# Refining a Nanobody Against a Limpet Glutathione Transferase, One Mutant at a Time

The target is a glutathione transferase from Patellogastropoda, the true limpets; the sequence shown may be only one domain of it.

Target sequence: MVVYRLHYFDFAGRAEIARLLFHGAEREFDDVRYTEKEWAEFKPKTPFGVLPVLEIDGKMFGESHAIYNYLAKQFGFYGNNNLEQLEIDVVMSLMKEMEPFILEAFFETPDEKKKEELITRGFKENIPAYLRKNEKIMQDSGYFVGDKLSLADIAVYDLTNFFMRRDPNLMTPYPKLSASRKLIETYPGIAAYIKSRQK

The binder is a nanobody, a single antibody domain that meets its target mainly through three loops, CDR1, CDR2 and CDR3. Both chains are numbered sequentially as shown, not by an antibody scheme.

Starting nanobody: QVQLQESGGGLVQAGGSLRLSCAASGTSLGIILRGWYRQAPGKEREFVAAITSRGKLYYADSVKGRFTISRDNAKNTVYLQMNSLKPEDTAVYYCAVRLGFGIYSPESKYWGQGTQVTVSS

The predicted pose of the binder on its target:
Amino acid sequence: MVVYRLHYFDFAGRAEIARLLFHGAEREFDDVRYTEKEWAEFKPKTPFGVLPVLEIDGKMFGESHAIYNYLAKQFGFYGNNNLEQLEIDVVMSLMKEMEPFILEAFFETPDEKKKEELITRGFKENIPAYLRKNEKIMQDSGYFVGDKLSLADIAVYDLTNFFMRRDPNLMTPYPKLSASRKLIETYPGIAAYIKSRQK
Amino acid sequence: QVQLQESGGGLVQAGGSLRLSCAASGTSLGIILRGWYRQAPGKEREFVAAITSRGKLYYADSVKGRFTISRDNAKNTVYLQMNSLKPEDTAVYYCAVRLGFGIYSPESKYWGQGTQVTVSS
């Protein structure tokens, strides 16, 4: 039996997609969550001095998107053929294109007034453009690709959770994405995980 | 545990220059952002300038073209060169650092004790 350990902090961040993949597969793993002090001690042992790290039978791997791809392939969430994998990769690429905006607007910008301007503009422009593209791609079934849950569904679910912290009604104009979110929230292992973190 | 020590403040006439320094110690954690804020009497603390670990620069509109932020990573020090000073620049200037863990992380923000800058007319 392969032993998995996922190393991160006690928040969603770059680990949450991996956690959702594990829970969607109902696969046991050690969900290791570090305080700042504990991270200082662990950091020198990591491949690149950053988290998340996936540990597979004691071997450590960095790079969050590589981790997502590995887990999705391992658990059957990465399509049934090369074309379906391409469709999943398209959705993942659209998500990655949002990262510079997210980093600047929500995390890096030190001037609080400028930060608020960037976020406000983002909700008028960047985020709707992203959501319209994904709504166009989304199938009537509520899955992005094929007839079952994939990495694409989980990734968009996680990113839209982040945006919805500011605007809980964000998804109202996007009925296909809204339906997809419901499917994910009721998916057995994921549903149990979501319930457990509402402590 | 992070210690921040500002220096370089003082009294200067309008049009003059000062260079502030802030040395950080007491952590081996990554500092993702180093910055300067200021607070005039009776006013809220406001952003002045910052530099990220990747070298990206930020300036408040009120100081652009007059202030330059720079860093010396070997000394774990950030500098604020303040030129063409105006009486409106009079404030206590605070050094701040953010410790961070990447995108989506909560960040720990630490402040120095502040250094007084007074610009006489």

In the starting model, the nanobody sits over target helices rich in acidic residues (E36, E99, E104, E108, E112), interspersed with greasy and aromatic ones (W39, I102, F107, F162) and flanked by loops carrying F9, F11 and P110. CDR3 does most of the work. F101 packs on F9, E36 and W39, I103 reaches a pocket around I102 and F107, Y104 lies beside G13, I102, F107 and F162, and R98 hydrogen-bonds to the backbone of F107. In CDR2, R54 and K56 form salt bridges with E108 and E104, while Y58 hydrogen-bonds to E108 and packs on P110. In CDR1, L29 touches A40 and L33 touches P110.

Structures and outcomes here are all computed: each verdict comes from a model's score of a predicted complex, and no experiment has confirmed any of them. Each mutant is compared with the incumbent, the best design so far, and replaces it only if it is predicted to be better.

## L29I + R54I + Y58L + Y104L

This mutant changes L29, R54, Y58 and Y104 together, and it is predicted to be strongly deleterious. The incumbent, still the starting design, stays. The mutations remove a positive charge facing E108 and two aromatic rings, one at P110 and one in the I102/F162 pocket. The model finds no reliable placement for the new side chains, so the contacts cannot say which loss matters most.

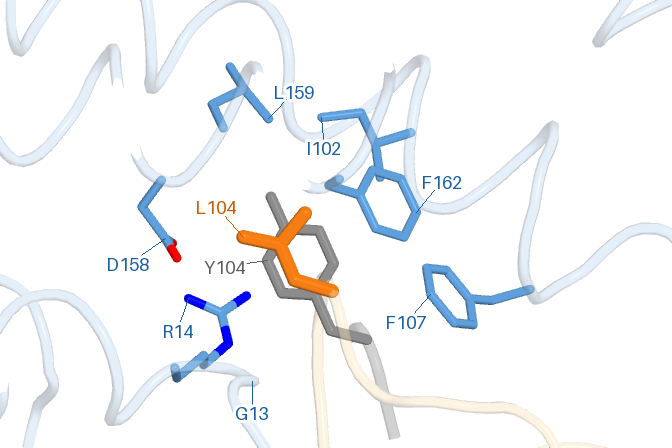
Y104L in CDR3, with the old side chain in gray, the new one in orange and target residues including I102, F107 and F162 in blue. The close-ups each come from a single predicted structure, whose polar contacts are dashed; the text follows the consensus of the predictions, so the two can differ.

## Y58F

Y58F, made alone, is predicted to be neutral, and the incumbent is kept. Y58 hydrogen-bonds to E108 and packs on P110; F58 has no hydroxyl, so that bond goes, but its ring still packs on both residues. The R54 salt bridge with E108 disappears from the model too. Packing by the ring probably counts for more here than the hydroxyl.

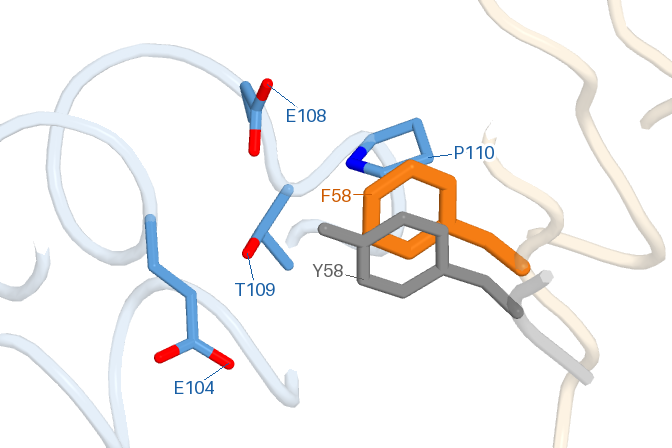
Y58F in CDR2, beside target residues E108, T109 and P110.

## I103L

Swapping I103 for leucine is expected to help, and I103L becomes part of the incumbent. Both side chains pack on the same target residues: R14, E99, I102, L103 and F107. The contacts therefore don't explain the gain. Leucine is equally greasy but branches differently, and may simply fill the pocket better.

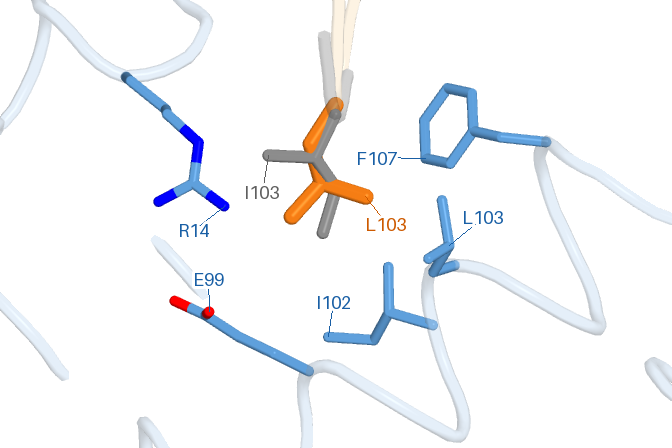
I103L in CDR3, with target residues R14, E99, I102, L103 and F107.

## K56Y + R98Y + F101H + L103Y

By the score, the mutant combining K56Y, R98Y, F101H and L103Y is far inferior, so the incumbent stands. Two positive charges are lost: K56, now bridging to E108, and R98, which holds the backbone of F107 and T109. The greasy F101 and L103 also give way to more polar rings. None of the replacements has a dependable modelled position, so the blame cannot be divided among them.

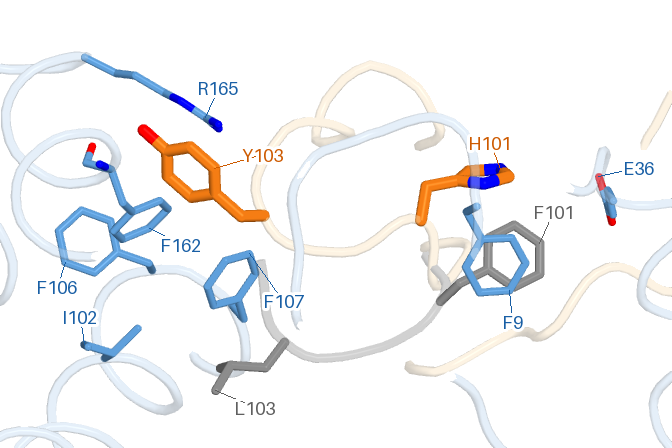
F101H and L103Y laid onto the earlier design's pose, near target residues F9, E36, I102 and F107.

## L29Y + F101L + P106K + E107W

With L29Y, F101L, P106K and E107W combined, predicted binding is weaker, and the incumbent is retained. Y29 moves from A40 and K43 to E36 and W39, the very residues that L101 no longer touches. K106 loses the packing of P106 on F11, while W107 settles on F107. The binder's own L103, though unmutated, loses R14, E99 and I102. New contacts elsewhere, including an R98 salt bridge with E112, evidently don't compensate for this disturbed core.

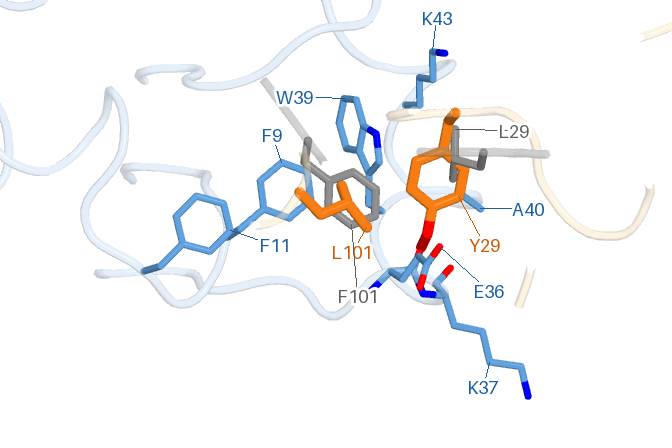
L29Y and F101L, near target residues F9, E36, W39 and A40.

## L29N + L33I + L103V + Y104L

The mutant carrying L29N, L33I, L103V and Y104L is predicted to impair binding severely; the incumbent remains. V103 is shorter than leucine and keeps only F107 of its five partners. L104 holds G13 and F107 but no longer reaches I102 or F162. N29 loses its packing on A40 and K43, whereas I33 still covers P110. Lost greasy contact in the CDR3 pocket is a likely cause, though the mutations are not separated.

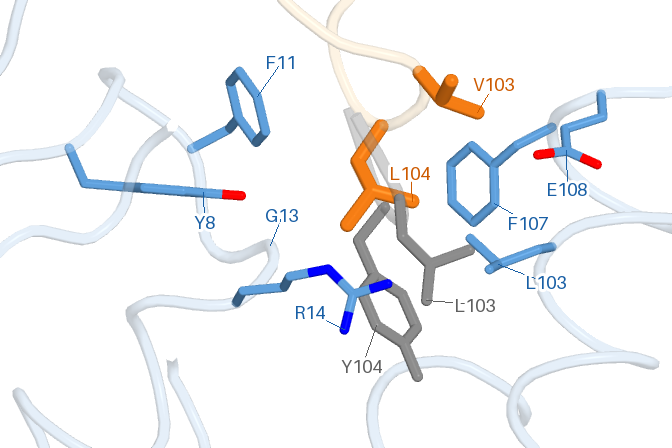
L103V and Y104L in CDR3, with target residues G13, R14, L103 and F107.

## L33V + Y58H + R98L + S105I

L33V, Y58H, R98L and S105I together are expected to hurt badly, and none is carried forward. V33 and H58 still pack on P110, and I105 still packs on F11, so those contacts look largely preserved. The clearest loss is at position 98, where uncharged leucine cannot replace arginine's hydrogen bonds to the backbone of F107 and T109. That points to R98L without proving it.

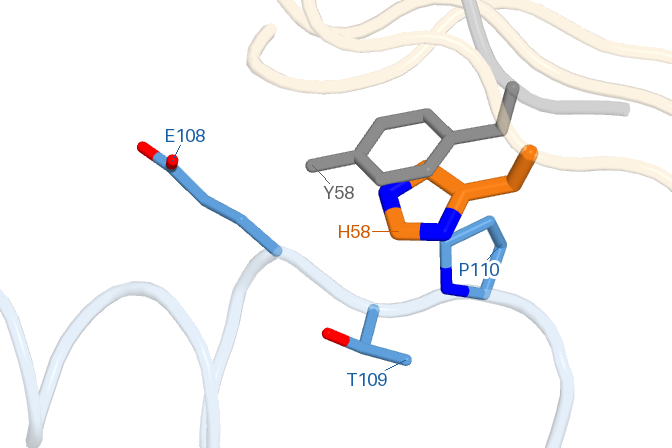
Y58H in CDR2, beside target residues E108, T109 and P110.

## F101R

F101R on its own is predicted to be deleterious, leaving the incumbent in place. F101 packs on F9, E36 and W39. R101 stays near F9 and adds F11, but drops E36 and W39, and no salt bridge to E36 appears despite the opposite charges. The R54 salt bridge with E108 is lost as well. A charged chain is probably a poor substitute for a greasy ring at this aromatic site.

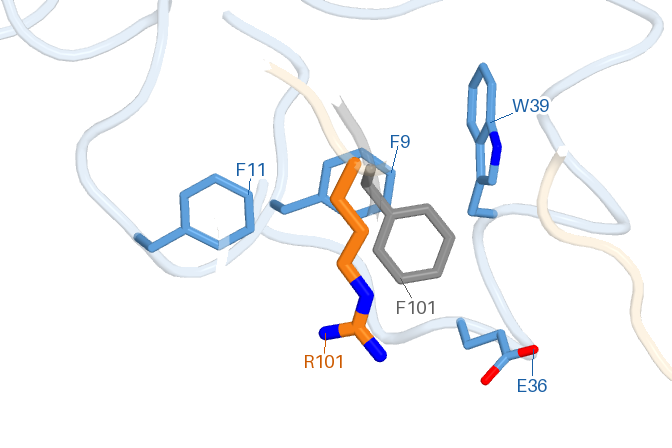
F101R in CDR3, with target residues F9, F11, E36 and W39.

## L103G

Cutting L103 back to glycine weakens predicted binding, so the incumbent holds. All five packing contacts of the leucine vanish, and what G103 offers instead is a backbone hydrogen bond to Y8. The neighbouring Y104 also loses F162, and R54 its salt bridge with E108. An emptied greasy pocket is the simplest reading.

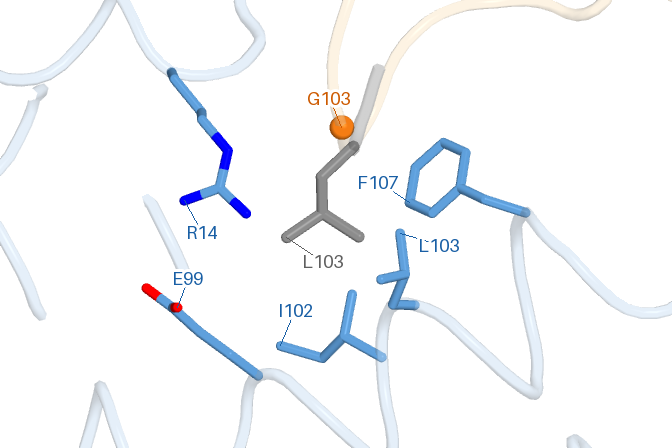
L103G in CDR3, with target residues R14, E99, I102, L103 and F107.

## R98G + E107L

The paired mutations R98G and E107L make a mutant inferior by the score, and the incumbent stays. G98 has no side chain to reach the backbone of F107 and T109, and L107 makes no lasting contact where E107 had only a marginal one. Losing R98's hydrogen bonds is the more visible change, but the pair is not split.

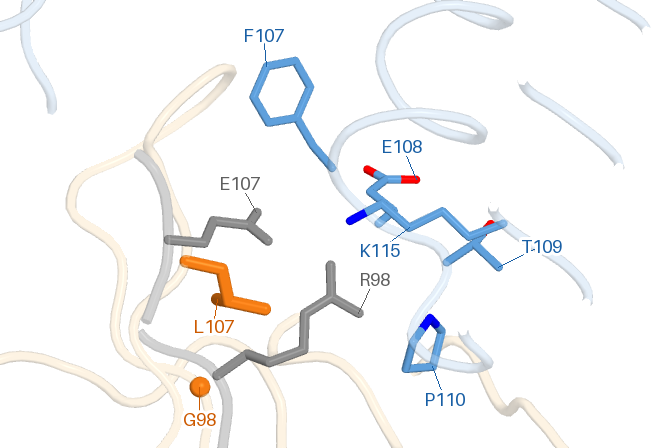
R98G and E107L in CDR3, with target residues F107, E108, T109 and K115.

## S105L

S105L, a single mutation, is predicted to be deleterious and is not kept. This is despite apparent gains: L105 packs on F9 as well as F11, and E107 picks up a salt bridge with K115. Against that, R54 loses its salt bridge with E108 and Y104 its contact with I102. The bulkier side chain may be displacing better contacts nearby.

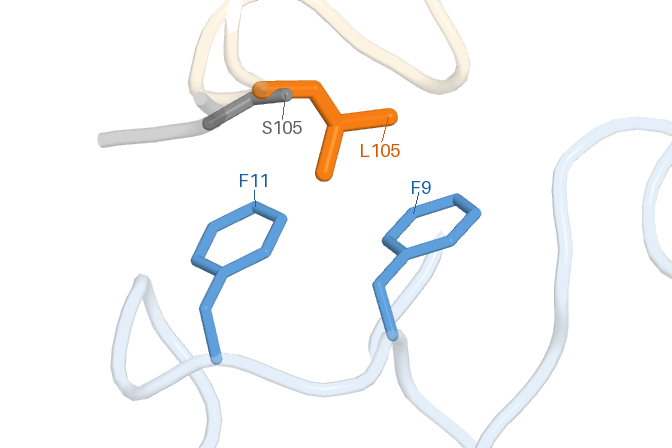
S105L in CDR3, with target residues F9 and F11.

## T27R + L29W

Joining T27R to L29W is predicted to be neutral, and the incumbent is unchanged. R27 forms a salt bridge with E36, as opposite charges should, and W29 spreads over E36, W39 and A40 while giving up K43. The added contacts bring no predicted gain, and the contact list doesn't show why.

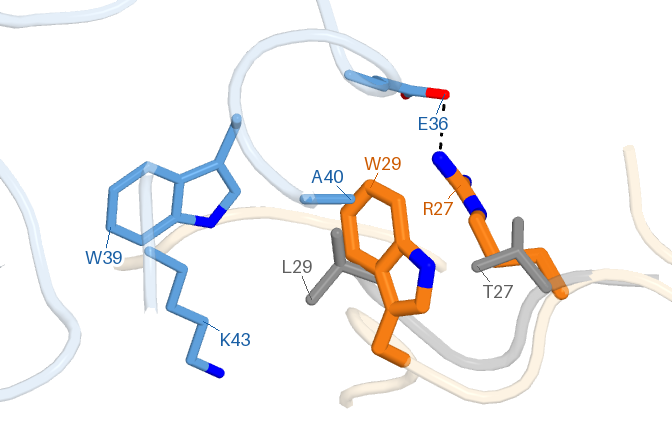
T27R and L29W in CDR1, with target residues E36, W39, A40 and K43.

## E107T + K109Q

Together, E107T and K109Q are predicted to improve binding by a large margin, and both enter the incumbent. T107 now packs on F107, which E107 only grazed. Q109 gives up K109's salt bridge with E112, but R98 forms one with E112 in its place. I32 and L33 also gain contact with E108. Removing a negative charge from an acidic neighbourhood plausibly helps, though the two mutations are never tested apart.

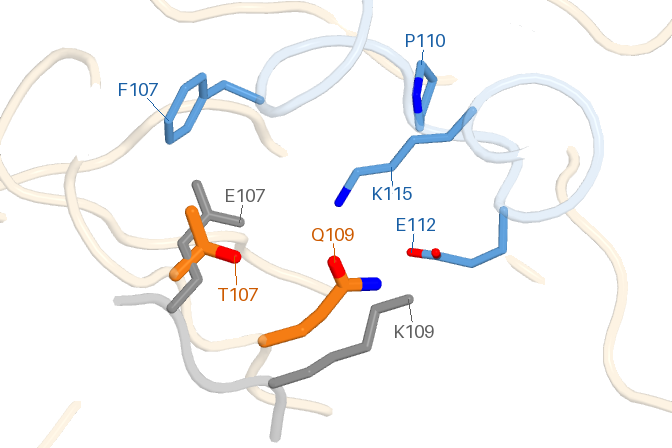
E107T and K109Q in CDR3, with target residues F107, E112 and K115.

## R34Q + S53G + S105G + S108V

The mutant with R34Q, S53G, S105G and S108V is superior by the score, and all four mutations join the incumbent. Positions 34, 53 and 108 make no steady target contact before or after. G105 only brushes F11, where S105 packed on it. Meanwhile S28 gains backbone hydrogen bonds to W39 and K43 and packs on A40, as L29 lets go of A40 and K43. Contacts alone don't explain the gain or show which mutation brings it.

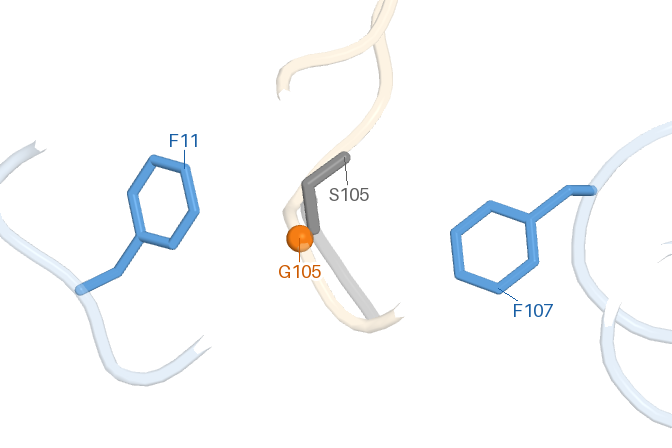
S105G in CDR3, with target residues F11 and F107.

## R98L + P106W

R98L with P106W is predicted to be strongly deleterious, and the incumbent survives. R98 now holds the backbone of F107 and T109 and bridges to E112; L98 merely skims F107. W106 still packs on F11, as P106 did. The lost charge and hydrogen bonds are the likelier problem, but the tryptophan cannot be cleared.

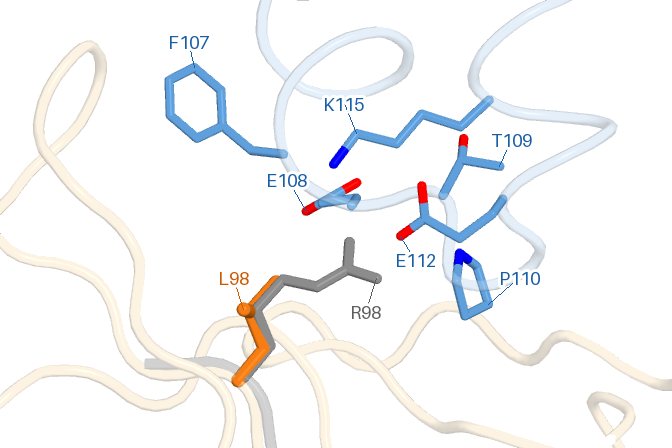
R98L in CDR3, with target residues F107, T109, E112 and K115.

## R54Y + Y104S

Predicted binding is much weaker with R54Y and Y104S, so the incumbent is kept. Y54 lacks the positive charge that pairs with E108 and hardly meets that residue. S104 hydrogen-bonds to Y8 and packs on R14, but is too small to keep Y104's packing on G13, I102, L159 and F162. Either loss could hurt, and the mutant doesn't separate them.

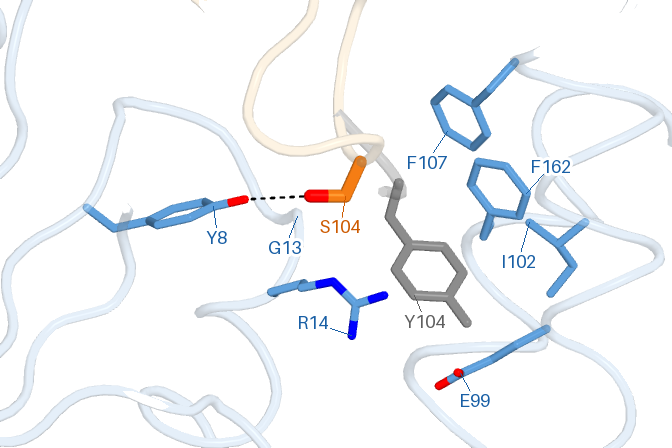
Y104S in CDR3, with target residues Y8, G13, R14, I102 and F162.

## K56S + L103G

K56S and L103G in combination are expected to hurt, and the incumbent stands. S56 has no charge to bridge to E104, and G103 again abandons the greasy pocket. Y104 shifts as well, gaining E99 and F107 but losing G13 and L159. The result agrees with L103G alone, while K56S remains unresolved.

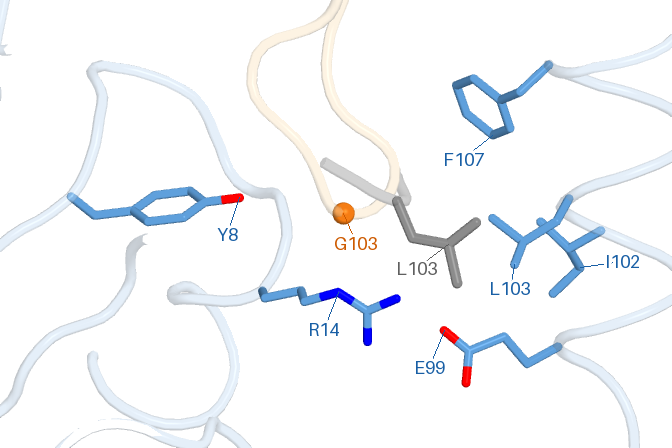
L103G in CDR3, with target residues Y8, R14, E99, I102 and F107.

## L29Y + Y104F

L29Y plus Y104F gives a mutant predicted to be deleterious, so neither mutation is adopted. Y29 actually gains contacts, packing on F9, E36 and W39 and hydrogen-bonding to the backbone of E36. F104 packs on the same residues as Y104. The contacts don't account for the drop.

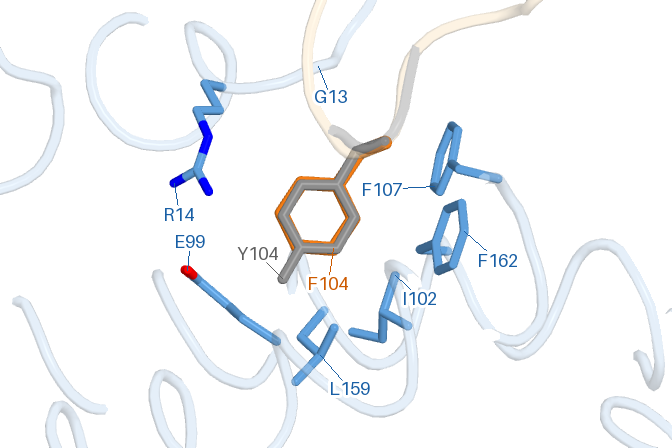
Y104F in CDR3, with target residues G13, I102, L159 and F162.

## The best design

The best design overall is the incumbent that carries I103L, E107T, K109Q, R34Q, S53G, S105G and S108V. It is predicted to be far superior to the starting nanobody, and its modelled interface is confident.

Final nanobody: QVQLQESGGGLVQAGGSLRLSCAASGTSLGIILQGWYRQAPGKEREFVAAITGRGKLYYADSVKGRFTISRDNAKNTVYLQMNSLKPEDTAVYYCAVRLGFGLYGPTVQYWGQGTQVTVSS

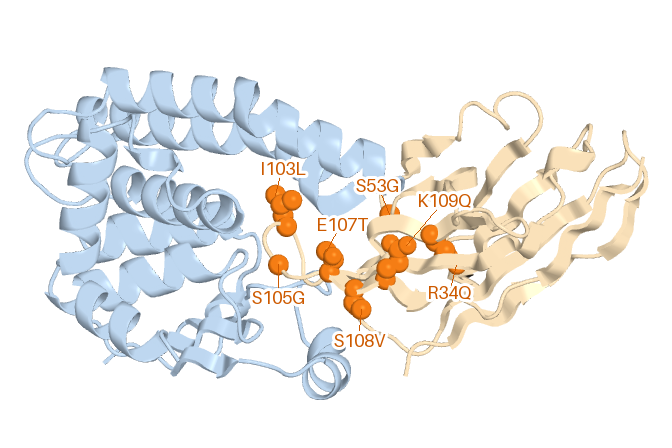
The whole final complex, with the target in pale blue, the binder in pale orange and the side chains that differ from the start as orange spheres.

## What this target wants from a binder

The predictions favor a greasy, well-filled centre in CDR3. Position 103 wants leucine: isoleucine scores lower, glycine alone is deleterious, and valine and tyrosine appear only in losing combinations. Position 101 favors phenylalanine against F9 and its surroundings, since arginine alone hurts. Position 104 seems to want its tyrosine, as every mutant that changes it loses, but always alongside other mutations.

Around that centre, the acidic helices favor positive charge. R98 looks most important, with its hold on the backbone of F107 and T109 and, later, on E112; each mutant that removes it is worse, though never on its own. R54 and K56 face E108 and E104 and are probably worth keeping, on similarly mixed evidence. At position 58 an aromatic ring over P110 appears sufficient, because phenylalanine is neutral.

Small side chains suit the end of CDR3. Leucine at 105 is deleterious alone, while glycine there belongs to a winning group. Threonine at 107 arrives in the most successful step, whereas tryptophan and leucine there appear only in losing mutants.

The predictions advise against putting charge at 101, emptying the pocket at 103, or adding bulk at 105. They also warn against counting contacts: S105L and L29Y + Y104F both gain some and still score worse.